User: The target is ribonuclease P protein component, from bacteria.

Target sequence: MLPARHRMRRPQDFTATVRAARAGNRILVVHATTPATRAGHPVRVGVVASKAVGNAVVRNRAKRRLRALLADRLPTLPAGLDLVVRANPGAAGTTPQALGEALDNALSRVLPKVGSAASHDAIPPAPPSSGPALPVP

Starting minibinder: QNFEELMEFMDIFLHFLEENPDVSPKTIKEFKKLYDRVAKNGPKNAYKVLERFMNFVKDPDIRDLFKEIIEMAKAKQ

A model of the two together, with the target as the first chain:
Amino acid sequence: MLPARHRMRRPQDFTATVRAARAGNRILVVHATTPATRAGHPVRVGVVASKAVGNAVVRNRAKRRLRALLADRLPTLPAGLDLVVRANPGAAGTTPQALGEALDNALSRVLPKVGSAASHDAIPPAPPSSGPALPVP
Amino acid sequence: QNFEELMEFMDIFLHFLEENPDVSPKTIKEFKKLYDRVAKNGPKNAYKVLERFMNFVKDPDIRDLFKEIIEMAKAKQ
């Protein structure tokens, strides 16, 4: 469903992105980062499902539904973006409209954190290049 | 939170196991058991159990991902 040039393939890219800015709810979470080495490259998208979503059949369906929604939205996403979308248990059994609305809401909230807002003043997460060693409280 | 991040990495790992045609169904089944144990019991001593699972994983990229999960589990000790 996602074109090959837009697929995130390497496990290291998934984990680096999951450590970065995030937004979401009980249906899904979106993680995003713009690594300096990715400037000018096509957006890359990874899709995973929480094991809590259900068995393998249910999880694969959730991933397939999200990949389709993401494919439709690729033209609106900025070059250089790494994006990981994780289905949460609320994604199982949702209508296509509700799933798309959750995705659009999460994207609208995460992209300012990565693009203009995250680069200007946010300090809580460690820089993506250093791999965060967040203190355990 | 660090435990939530650990479980997110575990979800990523499950994704890669299930997408890789060279990974046996037995390996996936054993990882799901490990996943449930970590989810139920929390991160305490999780890295020891995760390290034993390395014996079931041969693909280098999957092994590297699993090492990151182990390091996250150690950070919670």

Advisor: All structures and binding effects here are computed predictions, which only experiments could confirm.

User: What does the binder mutation F16S do?

Advisor: The binder's Phe16, in helix 1, rests against the target's Arg9, Pro11 and Phe14. Predicted binding is reduced with serine. Ser16 only grazes Pro11, and binder Glu8 loses contact with target Val18. A small polar side chain probably leaves this largely nonpolar patch poorly covered. The starting design remains the parent, the best so far and the basis for the next mutant.

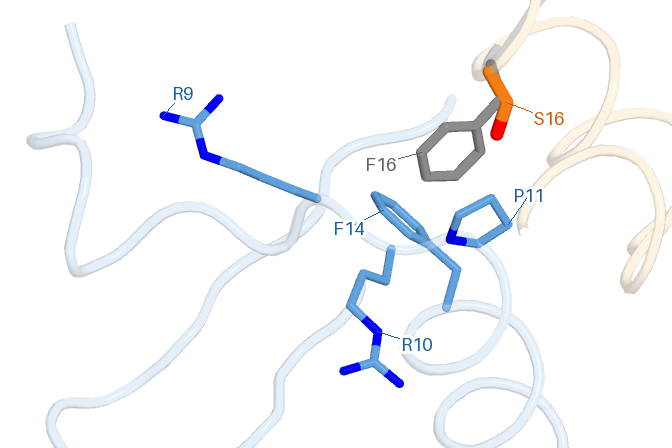
F16S, with the old side chain in gray, the new one in orange, and target Arg9, Arg10, Pro11 and Phe14 in blue. Here and below, any dashes link polar atoms that lie close in one sampled model; the text counts only contacts that most of the models share.

User: What about E8I?

Advisor: Binder Glu8 lies against target Val18 and Arg86 and forms salt bridges with Arg22 and Arg86. The mutation improves predicted binding. Ile8 still touches Val18 and Arg86, although both bridges go, as does one from binder Asp11 to Arg86. Nonpolar packing against the valine and the arginine's carbon chain seems worth more here than those charge pairs. This mutant becomes the parent.

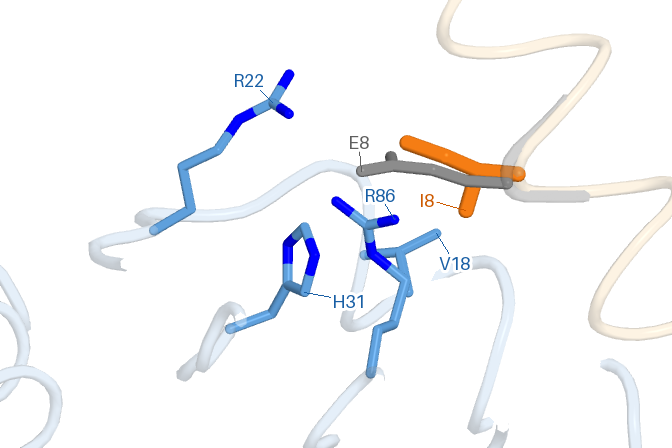
E8I beside target Val18, Arg22, His31 and Arg86.

User: How does K32E fare?

Advisor: Lys32, in the binder's helix 2, touches target Lys51 and sits near the similarly charged Arg59. Predicted binding is essentially unchanged. Glu32 keeps the Lys51 contact and pairs with Arg59. Binder His15 also gains a hydrogen bond to the backbone of target Val47, and binder Glu18 a salt bridge to target Lys63. Competition from water may leave these polar links little net value. The parent keeps Lys32.

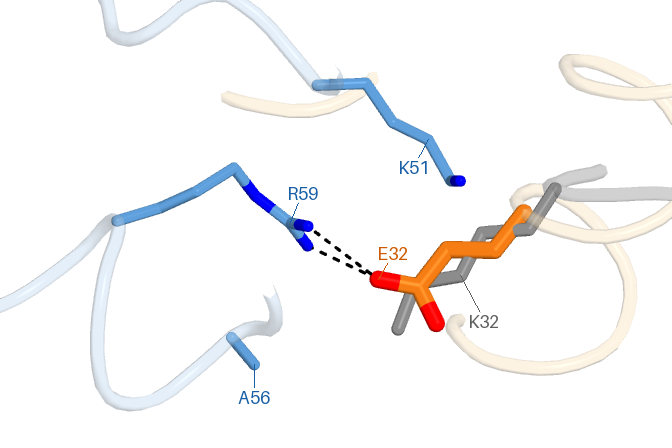
K32E with target Lys51, Ala56 and Arg59.

User: And I12L?

Advisor: Ile12, in the binder's helix 1, nestles against target Phe14, Thr15 and Val18. Leucine leaves predicted binding about the same. It touches those residues plus target Val48, and binder Asp11 gains a hydrogen bond to target Ser50. However, packing is lost between binder Glu5 and target Arg19, and between binder Phe16 and target Arg9. Either aliphatic shape apparently fits, and Ile12 stays.

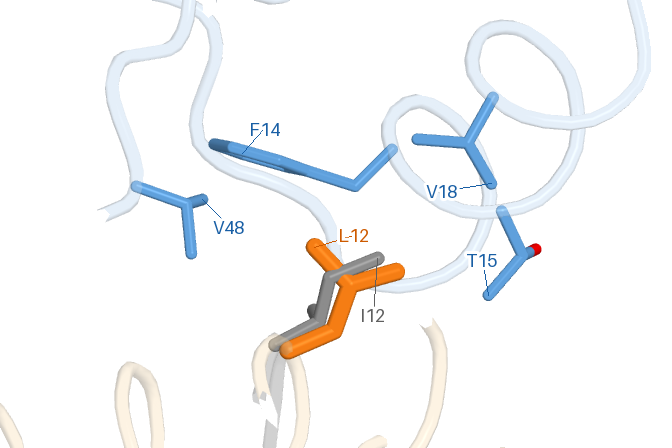
I12L among target Phe14, Thr15, Val18 and Val48.

User: What happens with F9H?

Advisor: The binder's Phe9 covers Thr15, Val18 and Arg19 on a target helix. There is no clear change in predicted binding. His9 retains only Thr15, and binder Glu5 stops packing against Arg19, which suggests that the phenyl ring's wider reach is dispensable. The mutation is not carried forward.

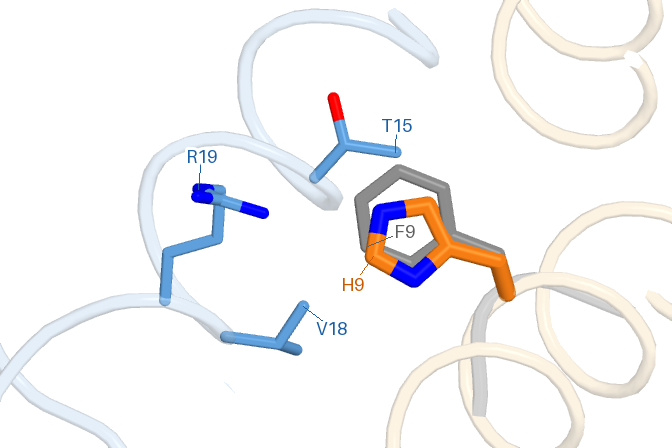
F9H facing target Thr15, Val18 and Arg19.

User: What does E19D do?

Advisor: Binder Glu19, late in helix 1, forms salt bridges with target Lys63 and Arg67. Predicted binding holds steady. The shorter Asp19 has no persistent contact with the target, so those bridges probably contribute little. The parent keeps Glu19.

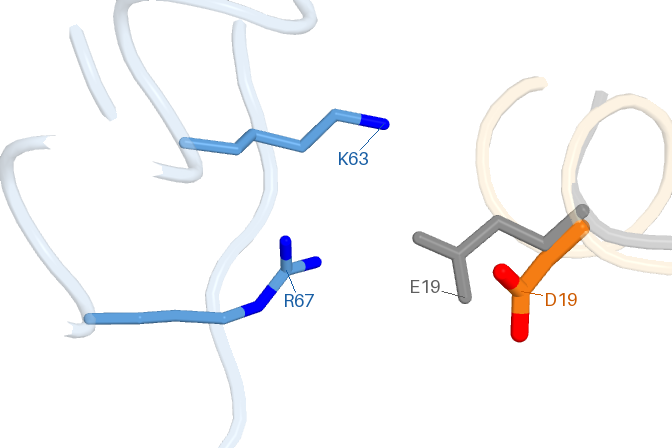
E19D near target Lys63 and Arg67.

User: How about I8F?

Advisor: The parent's Ile8 sits against target Val18 and Arg86. This mutation reduces predicted binding. Phe8 keeps both contacts and adds target His31 and Val84, while binder Asp11 regains its bridge to Arg86 and binder Asp61 meets target Gln12. Yet binder Ile12 loses Val18. The bulky ring may disturb the neighboring packing at a cost that its extra contacts cannot repay. Ile8 is retained.

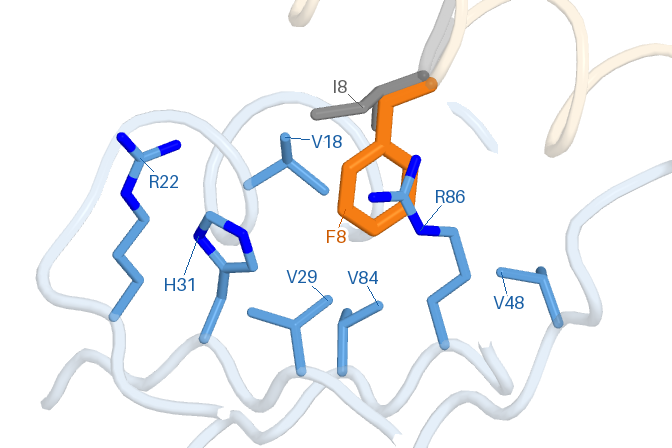
I8F with surrounding target residues, including Val18, His31, Val84 and Arg86.

User: And H15Y?

Advisor: Binder His15 touches target Val48 and hydrogen-bonds to Lys63. With tyrosine, predicted binding is about level with the parent's. Tyr15 leans on target Phe14 and Lys63 instead, and binder Glu19 loses its bridge to target Arg67. This looks like an even exchange of contacts, and His15 stays.

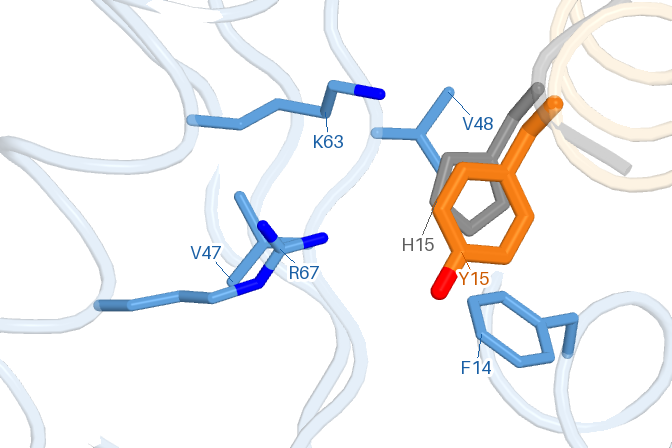
H15Y amid target Phe14, Val47, Val48, Lys63 and Arg67.

User: What is the effect of K76L?

Advisor: Lys76, near the end of the binder's helix 4, makes no lasting contact with the target. Predicted binding is improved. Leu76 makes none either, so the contacts do not explain the gain. An effect on the binder's own helix or fold is possible. The new parent carries E8I/K76L.

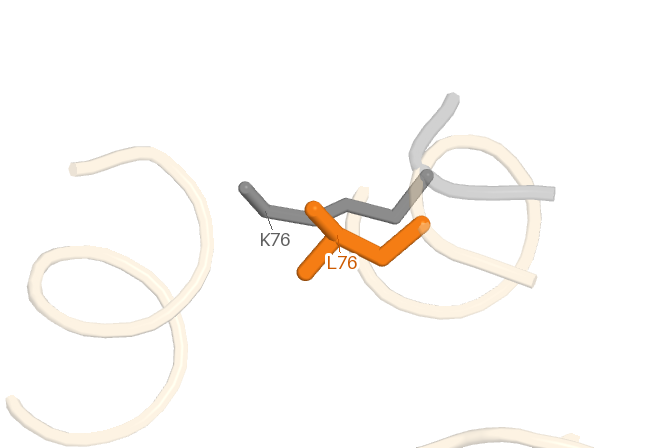
K76L, with no target residue near enough to show.

User: What does E19D do in this parent?

Advisor: Here binder Glu19 pairs only with target Arg67. Predicted binding is again effectively unchanged. Asp19 finds no regular partner on the target, supporting the idea that this salt bridge is optional. Glu19 remains.

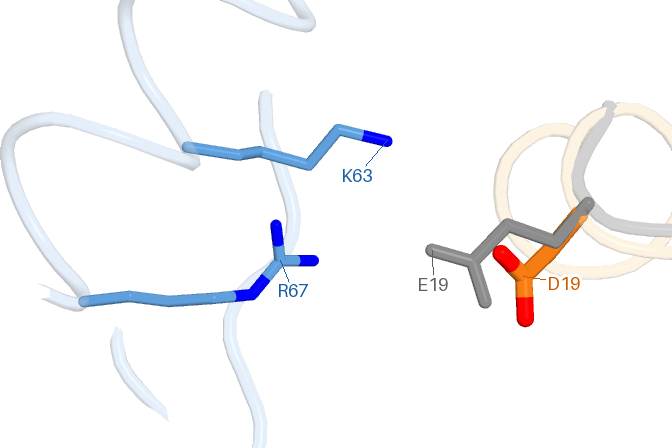
E19D in the E8I/K76L parent, near target Lys63 and Arg67.

User: What about D11P?

Advisor: Asp11, within the binder's helix 1, contacts Ser50 in a target loop and hydrogen-bonds to the backbone of target Lys51. Proline reduces predicted binding. It still touches Ser50, but the hydrogen bond is gone. Binder Tyr35 now bonds to that backbone and binder Asp36 presses against Lys51, while binder Ile12 and Glu19 lose target Thr15 and Arg67, respectively. Both the missing bond and proline's tendency to distort helices could be responsible. The parent keeps Asp11.

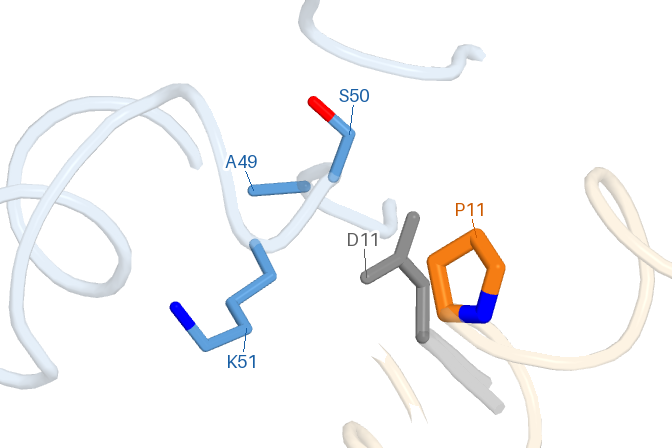
D11P next to target Ala49, Ser50 and Lys51.

User: How does E19Y compare?

Advisor: Binder Glu19 has its salt bridge to target Arg67. The mutant and the parent are comparable in predicted binding. Tyr19 instead lies against Val136 and Pro137 at the very end of the target chain, which may be too mobile to offer much grip. The mutation is set aside.

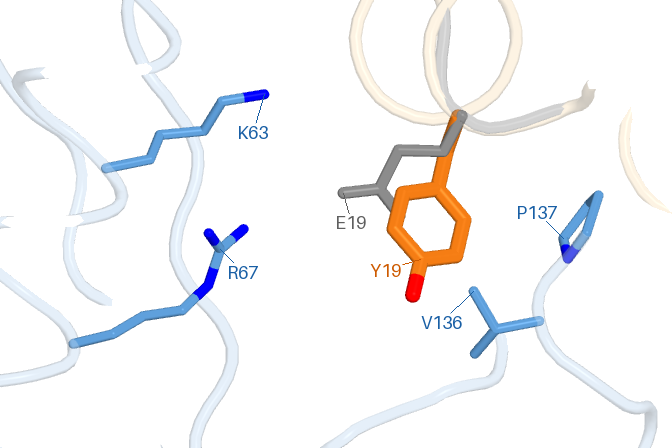
E19Y with target Lys63, Arg67, Val136 and Pro137.

User: And I12N?

Advisor: Binder Ile12 occupies the patch formed by target Phe14, Thr15 and Val18. Predicted binding is sharply reduced. The mutant cannot be placed reliably on the target, so its contacts are unknown. Asparagine is close in size but polar, and burying its amide on this mostly nonpolar surface probably costs hydrogen bonds to water without replacing them. Ile12 stays.

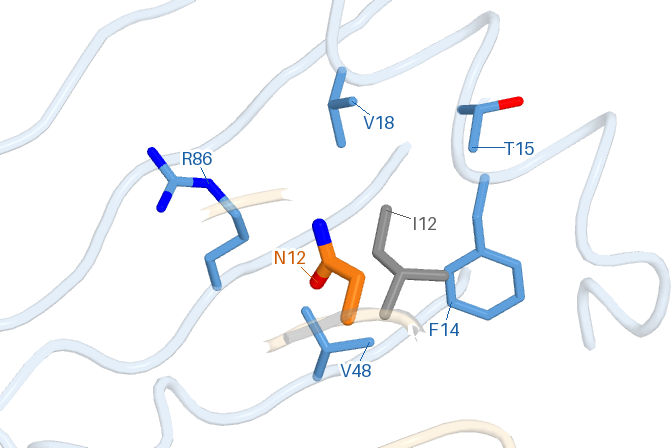
I12N overlaid on the parent's pose, with target Phe14, Thr15, Val18, Val48 and Arg86.

User: What happens with F13L?

Advisor: Binder Phe13 belongs to helix 1 but has no sustained contact with the target. Leucine brings improved predicted binding. Leu13 also stays off the target, although binder Phe16 now reaches target Arg10. The smaller side chain may let the helix settle differently within the binder, but the contacts do not establish the cause. The parent is now E8I/F13L/K76L.

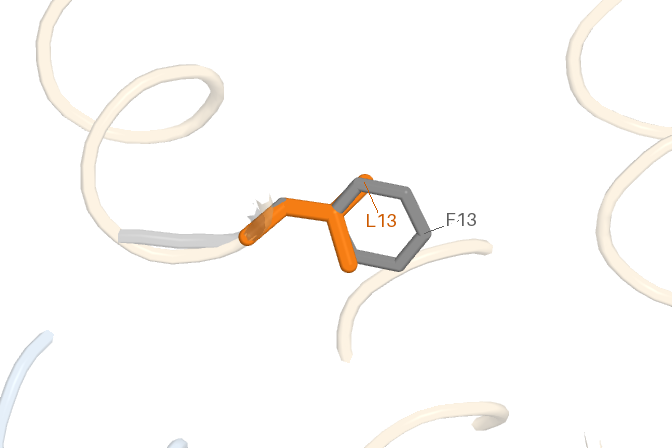
F13L, with no target residue within drawing range.

User: What about F16V?

Advisor: Binder Phe16 now spans target Arg9, Arg10, Pro11 and Phe14. Predicted binding is roughly unchanged, even though Val16 touches only Pro11. Compared with serine in the starting design, this suggests that nonpolar contact with Pro11 matters more than the ring's full reach, though the parents differ. Phe16 is kept.

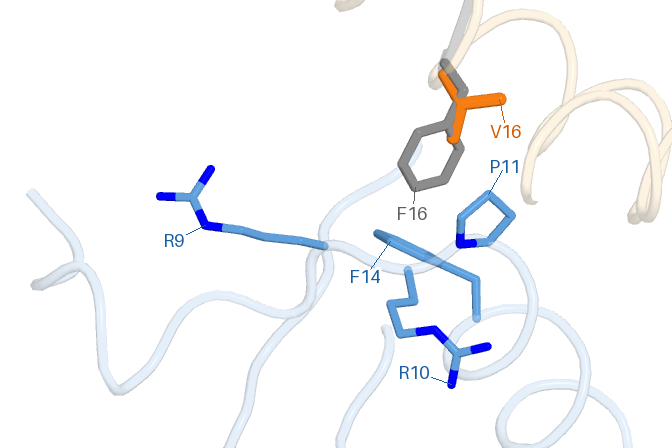
F16V against target Arg9, Arg10, Pro11 and Phe14.

User: How does H15S fare?

Advisor: The parent's His15 rests on target Val48 and shares a hydrogen bond with Lys63. Serine makes no appreciable difference to predicted binding. Ser15 preserves the bond, binder Ile12 takes up contact with Val48, and binder Asp61 gains a backbone hydrogen bond with target Gln12. As tyrosine is also tolerated, this position seems undemanding about size. His15 remains.

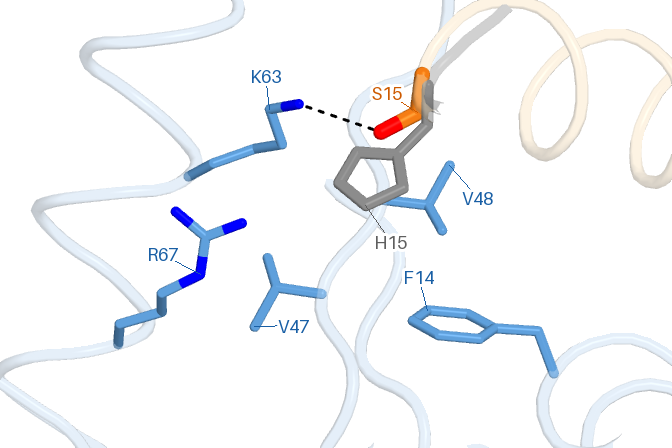
H15S beside target Phe14, Val47, Val48, Lys63 and Arg67.

User: And F16M?

Advisor: The ring of binder Phe16 lies across target Arg9, Arg10, Pro11 and Phe14. Predicted binding stays much the same. Met16 holds Pro11 and Phe14 but loses the arginines, and binder Asp61 picks up target Gln12. A flexible nonpolar chain apparently serves as well as the ring. The parent stands.

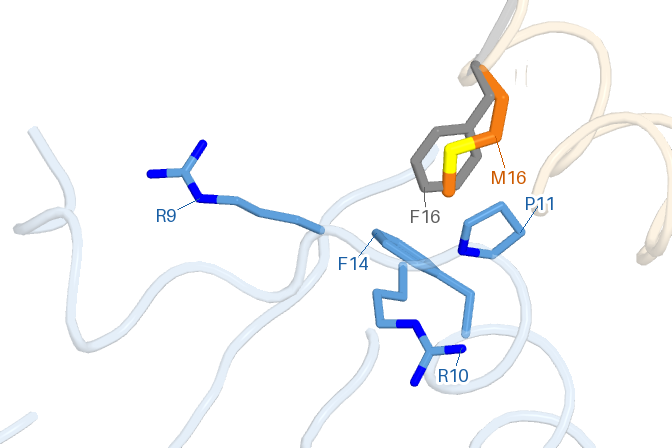
F16M alongside target Arg9, Arg10, Pro11 and Phe14.

User: Which design is best overall, and what does this target want from a binder?

Advisor: The best is E8I/F13L/K76L. Its predicted binding is greatly improved over the start, and its interface is modelled with confidence.

Final sequence: QNFEELMIFMDILLHFLEENPDVSPKTIKEFKKLYDRVAKNGPKNAYKVLERFMNFVKDPDIRDLFKEIIEMAKALQ

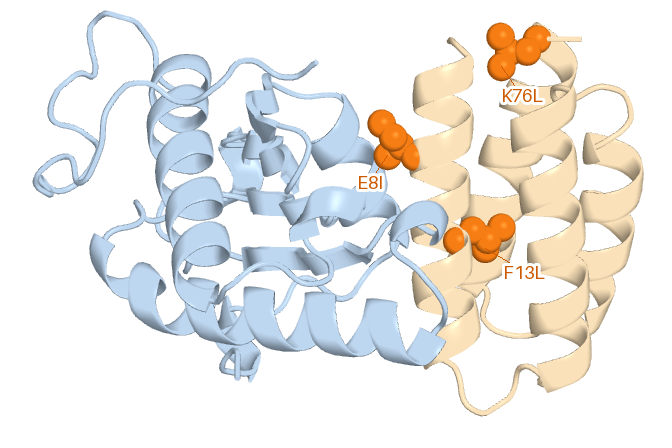
The whole final complex, with the target in pale blue, the binder in pale orange and the E8I/F13L/K76L side chains as orange spheres.

The predictions favor a nonpolar face on binder helix 1, laid against target Pro11, Phe14, Thr15 and Val18. Binder position 12 needs a hydrophobic side chain such as isoleucine or leucine. Position 8 does better with isoleucine than with glutamate or phenylalanine, and position 16 accepts phenylalanine, methionine or valine. Binder Asp11, which bonds to the backbone of target Lys51, is worth keeping, although its only comparison is with proline. Away from the interface, leucine is favored at binder positions 13 and 76.

Around this core, binder Glu4, Glu5, Glu18, Asp36 and Asp61 pair with target Arg22, Arg19, Arg59, Lys51 and Arg10, respectively, though no mutant isolates their value. Binder positions 9, 15, 19 and 32 tolerate the substitutions tried, and extra salt bridges or contacts alone do not ensure improved predicted binding. The predictions argue against small polar residues at binder positions 12 and 16, a bulky ring at 8 and proline at 11.